The target is the bacterial RNA-binding protein KhpA.

Target sequence: MADQVEDIVSLVESVVVPLIDYPDEFEIVGNETDGTLLVEMRVNPEDAGKVIGRQGRVIKAIRTLARAAASRANMHVEVELLD

Starting binder sequence: DEERRIIAELRELLRRLRRYFREALAAMRENDPETFRRNAEDIIELFREVLAALERKIRELKEGDEEARRELEELLRRFADALIRFIARVRRAQ

Co-folded model of the target and the binder:
């Protein structure tokens, strides 16, 4: 069901949007193929560092949360911040 | 009108955050306690940063709708309480 994909995308959105200064430029899309969900997002370039965080700790935490949610749905997830 | 839109967006965001945080923690604890322990500090830091950002956005709201501000502050407090419970679970897992 697509509901589980939407839940994972919404989870990622809900933690990213508070961290950024230009939420109107935020884009996110999830595409599922053969049990793998690819979540791709874009932010204003000035916000990229806020989503990555020091030593990549923010994006790492986002990936950990997404993987936990995806595991419950028997899916693998990759989260990418695009240029 | 713009302020009203921002308040509505913050309200919905805070409700979703609390729900998703609770669900993600349950999944981590149930499926992989070792990964839960290893990644707990990064999760705590993420949500601490999210809370700080939301507190700032609520504080920057224009004066005029004191009841809406109080509602948002209560939702933020509930999210912070969920984070406190997560920290306690991390300490028990150690």
């Amino acid at each position: 069901m697509a509901d589980q994909v939407e839940d994972i995308v919404s989870l990622v959105e809900s933690v990213v949007v508070p961290l950024i200064d230009y939420p109107d430029e935020f884009e996110i899309v999830g595409n599922e193929t053969d049990g793998t969900l690819l979540v791709e997002m874009r932010v204003n370039p000035e916000d990229a560092g806020k989503v990555i965080g020091r030593q990549g700790r923010v994006i790492k935490a986002i990936r950990t949360l997404a993987r936990a949610a995806a595991s419950r749905a028997n899916m693998h997830v990759e989260v990418e911040l695009l240029d | 009108d713009e302020e009203r839109r921002i308040i509505a967006e913050l309200r919905e965001l805070l409700r979703r955050l609390r729900r998703y945080f609770r669900e993600a923690l349950a999944a981590m604890r149930e499926n992989d306690p070792e990964t839960f322990r290893r990644n707990a500090e990064d999760i705590i830091e993420l949500f601490r940063e999210v809370l700080a950002a939301l507190e700032r956005k609520i504080r920057e709201l224009k004066e005029g709708d004191e009841e809406a501000r109080r509602e948002l502050e209560e939702l933020l407090r509930r999210f912070a309480d969920a984070l406190i419970r997560f920290i306690a679970r991390v300490r028990r897992a150690q």

Every structure and binding change described here is a computed prediction, with nothing measured in the lab.

The first mutant changes the binder's tyrosine 20 to asparagine and leucine 54 to phenylalanine, and it is predicted to bind worse than the starting design. On the first helix, Asn20 still touches the target's Leu11 but trades Tyr20's hydrogen bond with Ser10 for one with Ser14. On the second, Phe54 meets the target's Pro18 as leucine did, so its bulk gains no new partner. Neither mutation can be blamed separately. The starting design remains the template, the best design so far, on which each mutant is built.

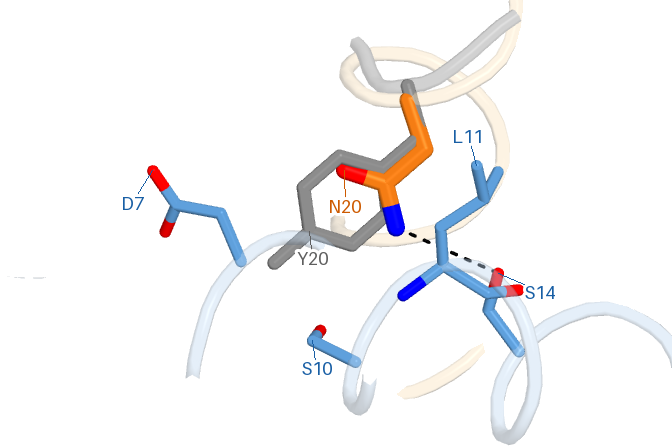
Tyrosine 20 to asparagine beside the target's Asp7, Ser10, Leu11 and Ser14, with the old side chain gray, the new one orange and target residues blue. Throughout, dashed lines are the polar contacts of just the one model drawn; the discussion ignores those that don't recur across predictions.

Pairing tyrosine 20 to asparagine with asparagine 39 to valine lowers predicted affinity. The binder docks differently, with position 20 leaving the target's Ser10 and Leu11 and position 39 leaving its Thr64. Neither new side chain finds a lasting partner.

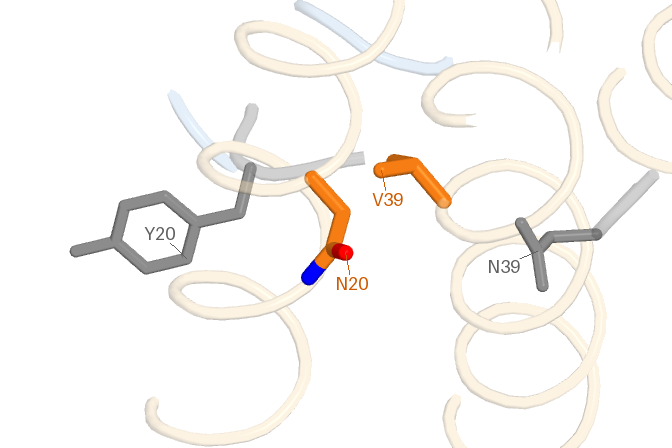
Tyrosine 20 to asparagine and asparagine 39 to valine, with the old binder overlaid on the new pose.

With glutamate 23 to tyrosine and lysine 57 to glycine, predicted affinity is far lower. Glu23 only grazed the target's Arg72, while Lys57 lay against its Pro18; both contacts vanish in a different pose. Glycine removes a side chain and tends to destabilize helices, which may contribute.

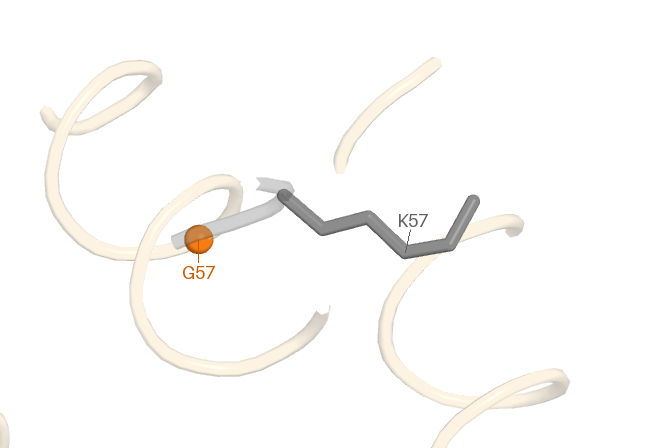
Lysine 57 to glycine, with the old binder overlaid on the new pose.

The mutant carrying tyrosine 20 to tryptophan and leucine 46 to tyrosine is predicted to bind worse. Trp20 reaches the target's Leu11, Val15 and Leu65 but gives up the Ser10 hydrogen bond. Tyr46 leaves the target's Ala61, keeps Ile62, and adds Leu19 and Val15, bonding to the latter's backbone. The larger rings touch more, but the binder's Leu13 and Leu17 lose the target's Ser14, suggesting that the bulk disturbs the neighboring fit.

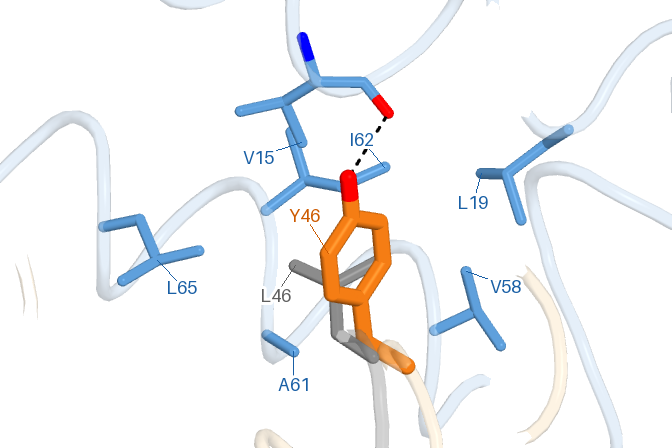
Leucine 46 to tyrosine among the target's Val15, Leu19, Ala61 and Ile62.

Changing leucine 17 to phenylalanine and tyrosine 20 to glutamine also gives lower predicted affinity. The binder adopts another pose, in which Phe17 meets the target's Pro18 instead of Ser14 and Val15. Gln20 keeps none of the tyrosine's contacts, so the first helix's original footing is disrupted.

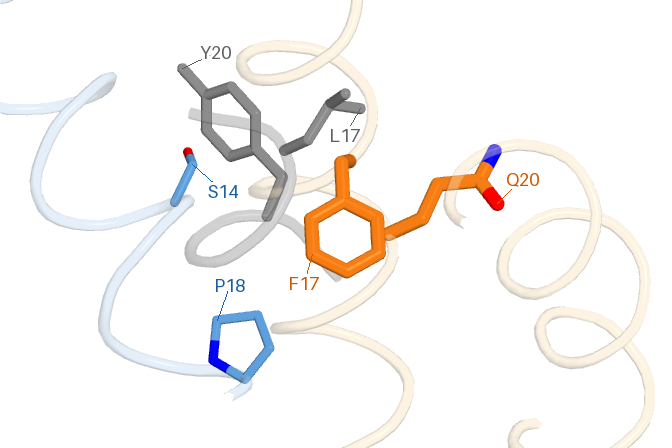
Leucine 17 to phenylalanine and tyrosine 20 to glutamine, with the target's Ser14 and Pro18.

Combining tyrosine 20 to asparagine with isoleucine 43 to valine raises predicted affinity. Asn20's amide hydrogen-bonds to the target's Ser10 and Ser14, while the smaller Val43 retains Thr64 and Leu65. Salt bridges also form from the binder's Arg16 and Glu30 to the target's Glu13 and Arg72, respectively. Asn20 appeared in earlier mutants that fared worse, so its value seems to depend on context; trimming position 43 may let the helices settle closer. This mutant becomes the template.

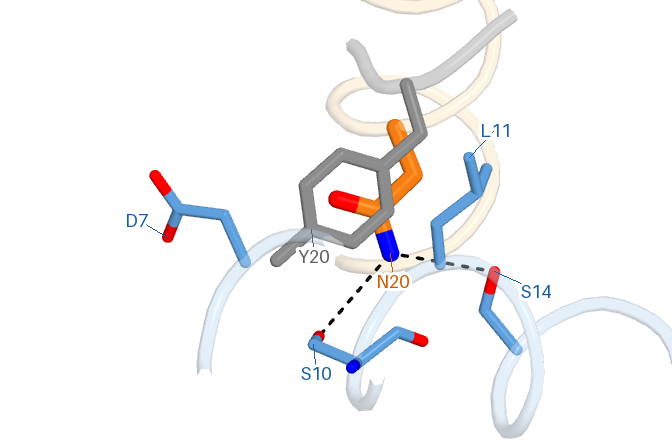
Tyrosine 20 to asparagine near the target's Ser10, Leu11 and Ser14.

Leucine 46 to tyrosine together with alanine 53 to tyrosine is predicted to bind far worse. Leu46 sat against the target's Ala61 and Ile62, and Ala53 against its Leu19, but the mutant cannot be placed reliably. Crowding by the large rings is a plausible cause, though the modelled contacts are too uncertain to confirm it.

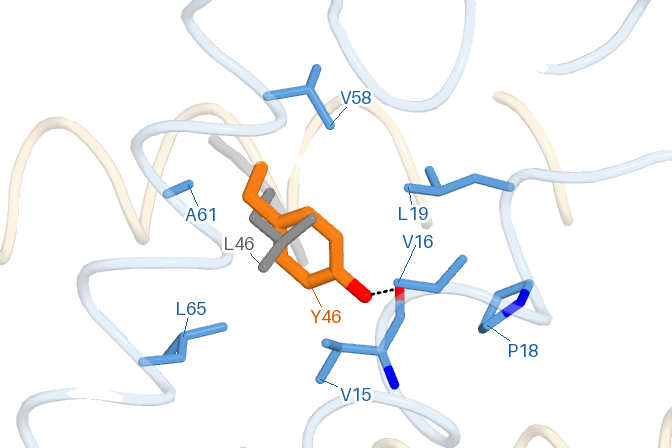
Leucine 46 to tyrosine, with the target's Val15, Pro18, Leu19, Ala61 and Leu65.

For arginine 16 to tyrosine plus valine 50 to isoleucine, predicted affinity is higher. Position 16 exchanges its salt bridge to the target's Glu13 for contact with Leu11, and the pose shifts. Ile50 keeps the target's Val15, Pro18 and Leu19, where an extra methyl group may fill the hydrophobic patch better. The credit cannot be divided, and both mutations enter the template.

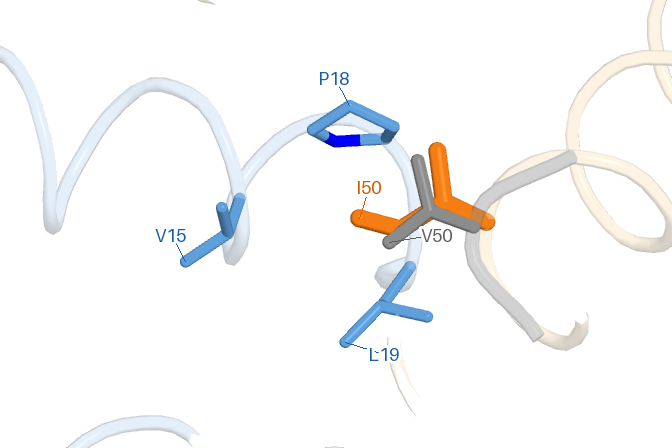
Valine 50 to isoleucine against the target's Val15, Pro18 and Leu19.

Leucine 13 to glutamine, on its own, is predicted to bind better. Leu13 touched the target's Val15, whereas Gln13 has no persistent partner. The binder shifts, bringing its Met28 against the target's Leu65 and Ala68 and its Asn31 into a hydrogen bond with Arg72. The benefit therefore looks indirect: removing a hydrophobic contact may free the binder to find a better seat. Gln13 joins the template.

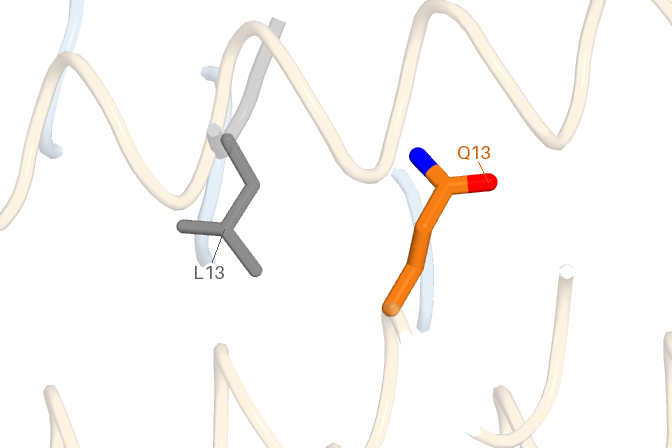
Leucine 13 to glutamine, with the old binder overlaid on the new pose.

Changing glutamate 66 to arginine, on the binder's third helix, makes predicted affinity far lower. Neither residue engages the target, so local contacts do not explain the drop. The charge reversal does come with a shift that separates the binder's Met28 from the target's Leu65 and Ala68, and its Asn31 from Ser71.

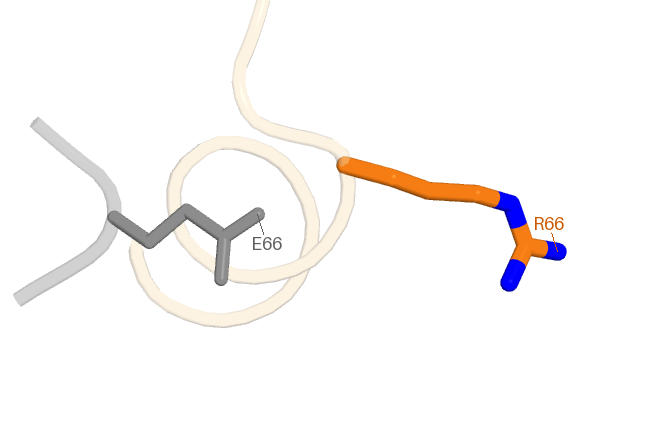
Glutamate 66 to arginine, with the old binder overlaid on the new pose.

A mutant with glutamate 12 to serine and glutamate 23 to phenylalanine is predicted to bind worse. Position 12 stays clear of the target, while position 23, previously unengaged, now reaches its Asp7, Leu11 and Ala69. The accompanying shift costs the binder's Met28 its contacts and brings its Glu9 near the target's like-charged Asp24.

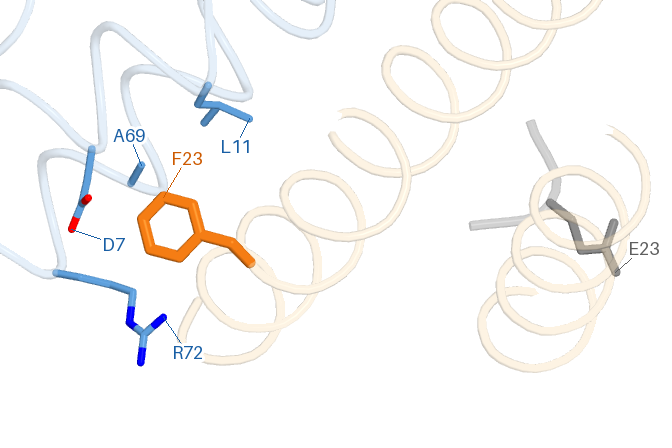
Glutamate 23 to phenylalanine near the target's Asp7, Leu11, Ala69 and Arg72.

Taken alone, glutamate 23 to phenylalanine lowers predicted affinity too. The ring makes the same contacts, and the binder's Asn31 loses its hydrogen bonds to the target's Ser71 and Arg72. This mutation is thus enough to do harm, probably because accommodating the ring pulls the binder from a better arrangement.

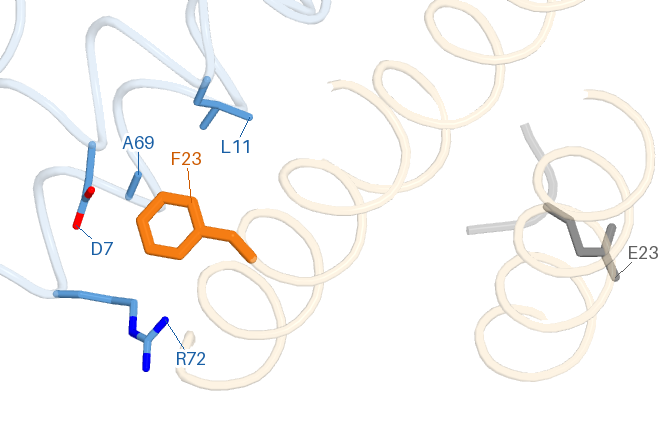
Glutamate 23 to phenylalanine as a single mutation, with the target's Asp7, Leu11, Ala69 and Arg72.

When glutamate 23 to phenylalanine is joined by alanine 53 to serine, the mutant is predicted to bind worse than the template. Phe23 meets the target's Leu11 and Ala69, and Ser53 hydrogen-bonds to the backbone of its Pro18, a residue alanine only brushed. These gains apparently fail to offset the displacement of the binder's Met28 and Asn31.

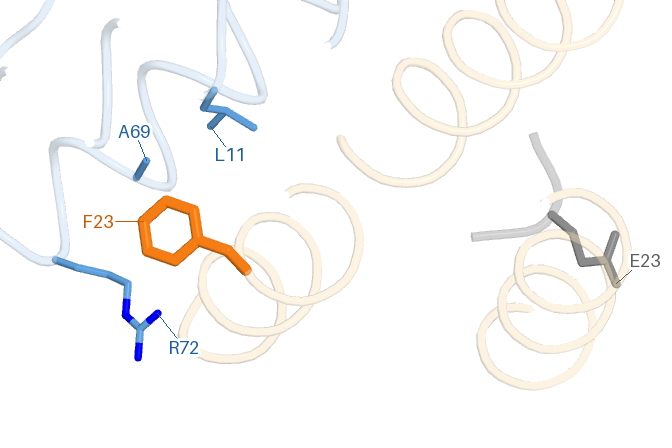
Glutamate 23 to phenylalanine beside the target's Leu11, Ala69 and Arg72.

Predicted affinity is lower for glutamate 23 to phenylalanine with asparagine 39 to serine. The shorter Ser39 hardly reaches the target's Thr64, against which Asn39 rested. Phe23 repeats its earlier contacts and the binder's Asn31 again loses its bonds, so the serine's own effect is unclear.

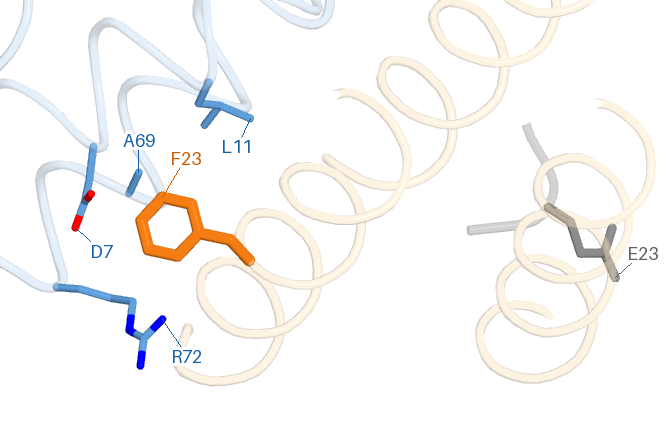
Glutamate 23 to phenylalanine among the target's Asp7, Leu11, Ala69 and Arg72.

Isoleucine 6 to valine with alanine 53 to serine is predicted to bind worse. Position 6 is off the interface before and after. Ser53 again bonds to the target's Pro18 backbone, but in the shifted pose the binder's Asn31 leaves the target's Ser71 and Arg72, and its Val43 leaves Ala61.

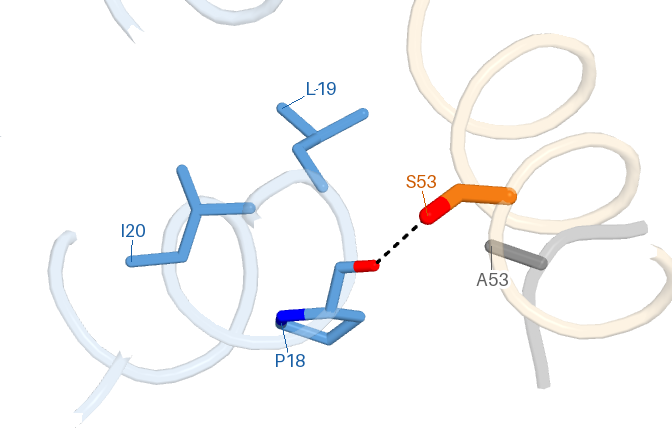
Alanine 53 to serine near the target's Pro18, Leu19 and Ile20.

By itself, alanine 53 to serine gives far lower predicted affinity. The bond to the target's Pro18 forms, while the binder's Asn31 loses its bonds and its Met28 loses the target's Ala68. Satisfying a hydroxyl beside this hydrophobic patch may draw the binder out of position. The contacts do not explain why the double mutants suffer less.

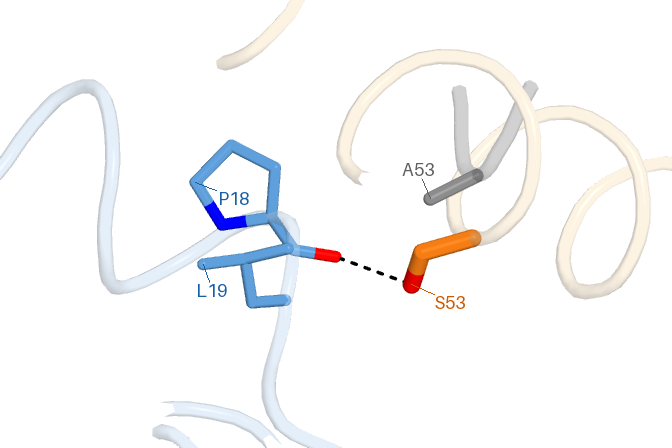
Alanine 53 to serine as a single mutation, with the target's Pro18 and Leu19.

With phenylalanine 21 to methionine and glutamate 23 to phenylalanine, the binder is predicted to bind worse. Neither residue at position 21 holds a target contact. Phe23 now leans on the target's Ala69 and Arg72, yet the binder's Asn31 still loses its hydrogen bonds, consistent with the ring unsettling the pose.

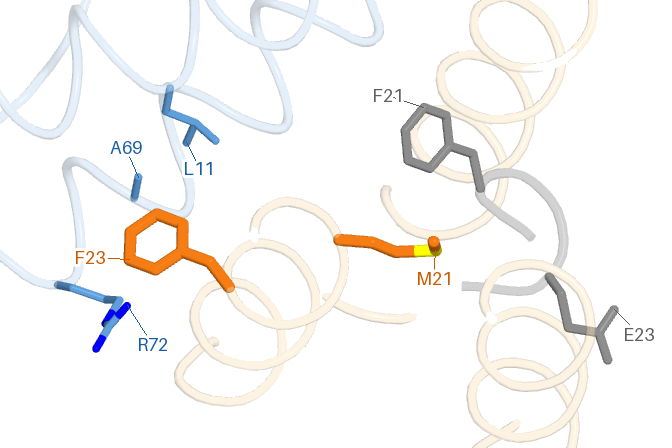
Phenylalanine 21 to methionine and glutamate 23 to phenylalanine, with the target's Leu11, Ala69 and Arg72.

Changing leucine 51 to glycine leaves predicted affinity far lower. Position 51, on the second helix, has no direct hold on the target either way, but the binder's terminal Arg92 and Gln94 lose the target's Arg72. Leucine may support the binder's own fold, which glycine would loosen.

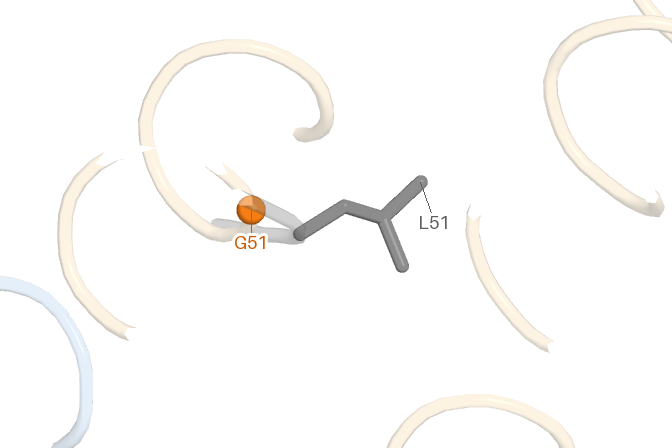
Leucine 51 to glycine, with no target residue close enough to draw.

The mutant combining alanine 53 to serine and glutamate 74 to arginine is predicted to bind worse. Position 74, on the third helix, stays out of contact, and Ser53 bonds to the target's Pro18 as before. The binder's Arg56 gains a salt bridge to the target's Asp21, seemingly too little to repay losing Val43's contacts with the target's Ala61 and Thr64 and Asn31's bond to Arg72.

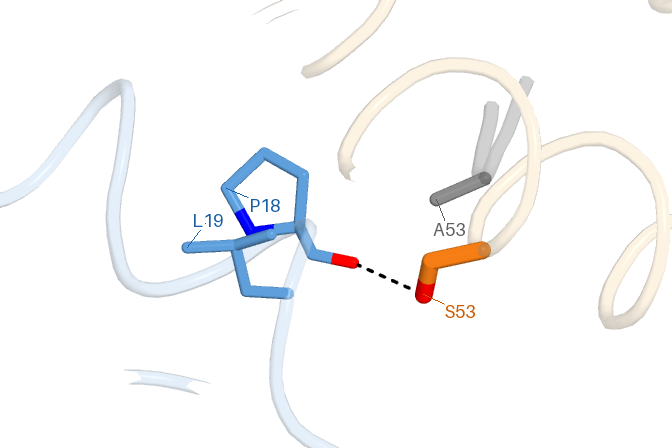
Alanine 53 to serine beside the target's Pro18 and Leu19.

The best design overall is the template carrying Gln13, Tyr16, Asn20, Val43 and Ile50. Its predicted affinity is far higher than the starting design's, and its interface is modelled with confidence.

Final binder sequence: DEERRIIAELREQLRYLRRNFREALAAMRENDPETFRRNAEDVIELFREILAALERKIRELKEGDEEARRELEELLRRFADALIRFIARVRRAQ

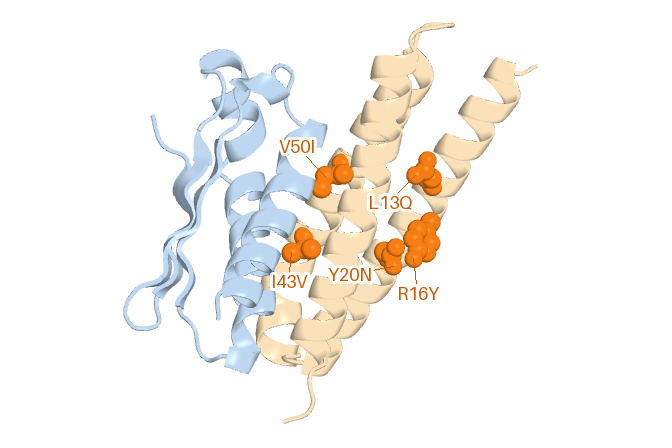
The final complex, with the target pale blue, the binder pale orange and the side chains that differ from the start as orange spheres.

The predictions favor a binder that covers the target's hydrophobic helical face with moderately sized nonpolar side chains. The binder's Ile50, Leu54 and Leu75, with Lys57, gather around the target's Pro18, while Met28, Val43, Leu46 and Phe47 cover the stretch from Ala61 to Ala68. The third helix, absent from the starting interface, supplies aromatic rings: Phe79 against the target's Ser14, Val15 and Pro18, and Phe86 against Leu11, Leu65, Ala68 and Ala69. Polar groups suit the edges, where the binder's Asn31 bonds to the target's Ser71 and Arg72, and its Arg89 pairs with Asp7. Gln13, Tyr16 and Asn20 end up without lasting target contacts, and polar Gln13 is favored over leucine.

The predictions disfavor phenylalanine at binder position 23, serine at 53, glycine at 51 and arginine at 66. Tyrosine at 46 and glycine at 57 also look risky, though each appears only alongside another mutation. For predicted affinity against this target, a new contact is seldom worth disturbing the pose that holds the others together.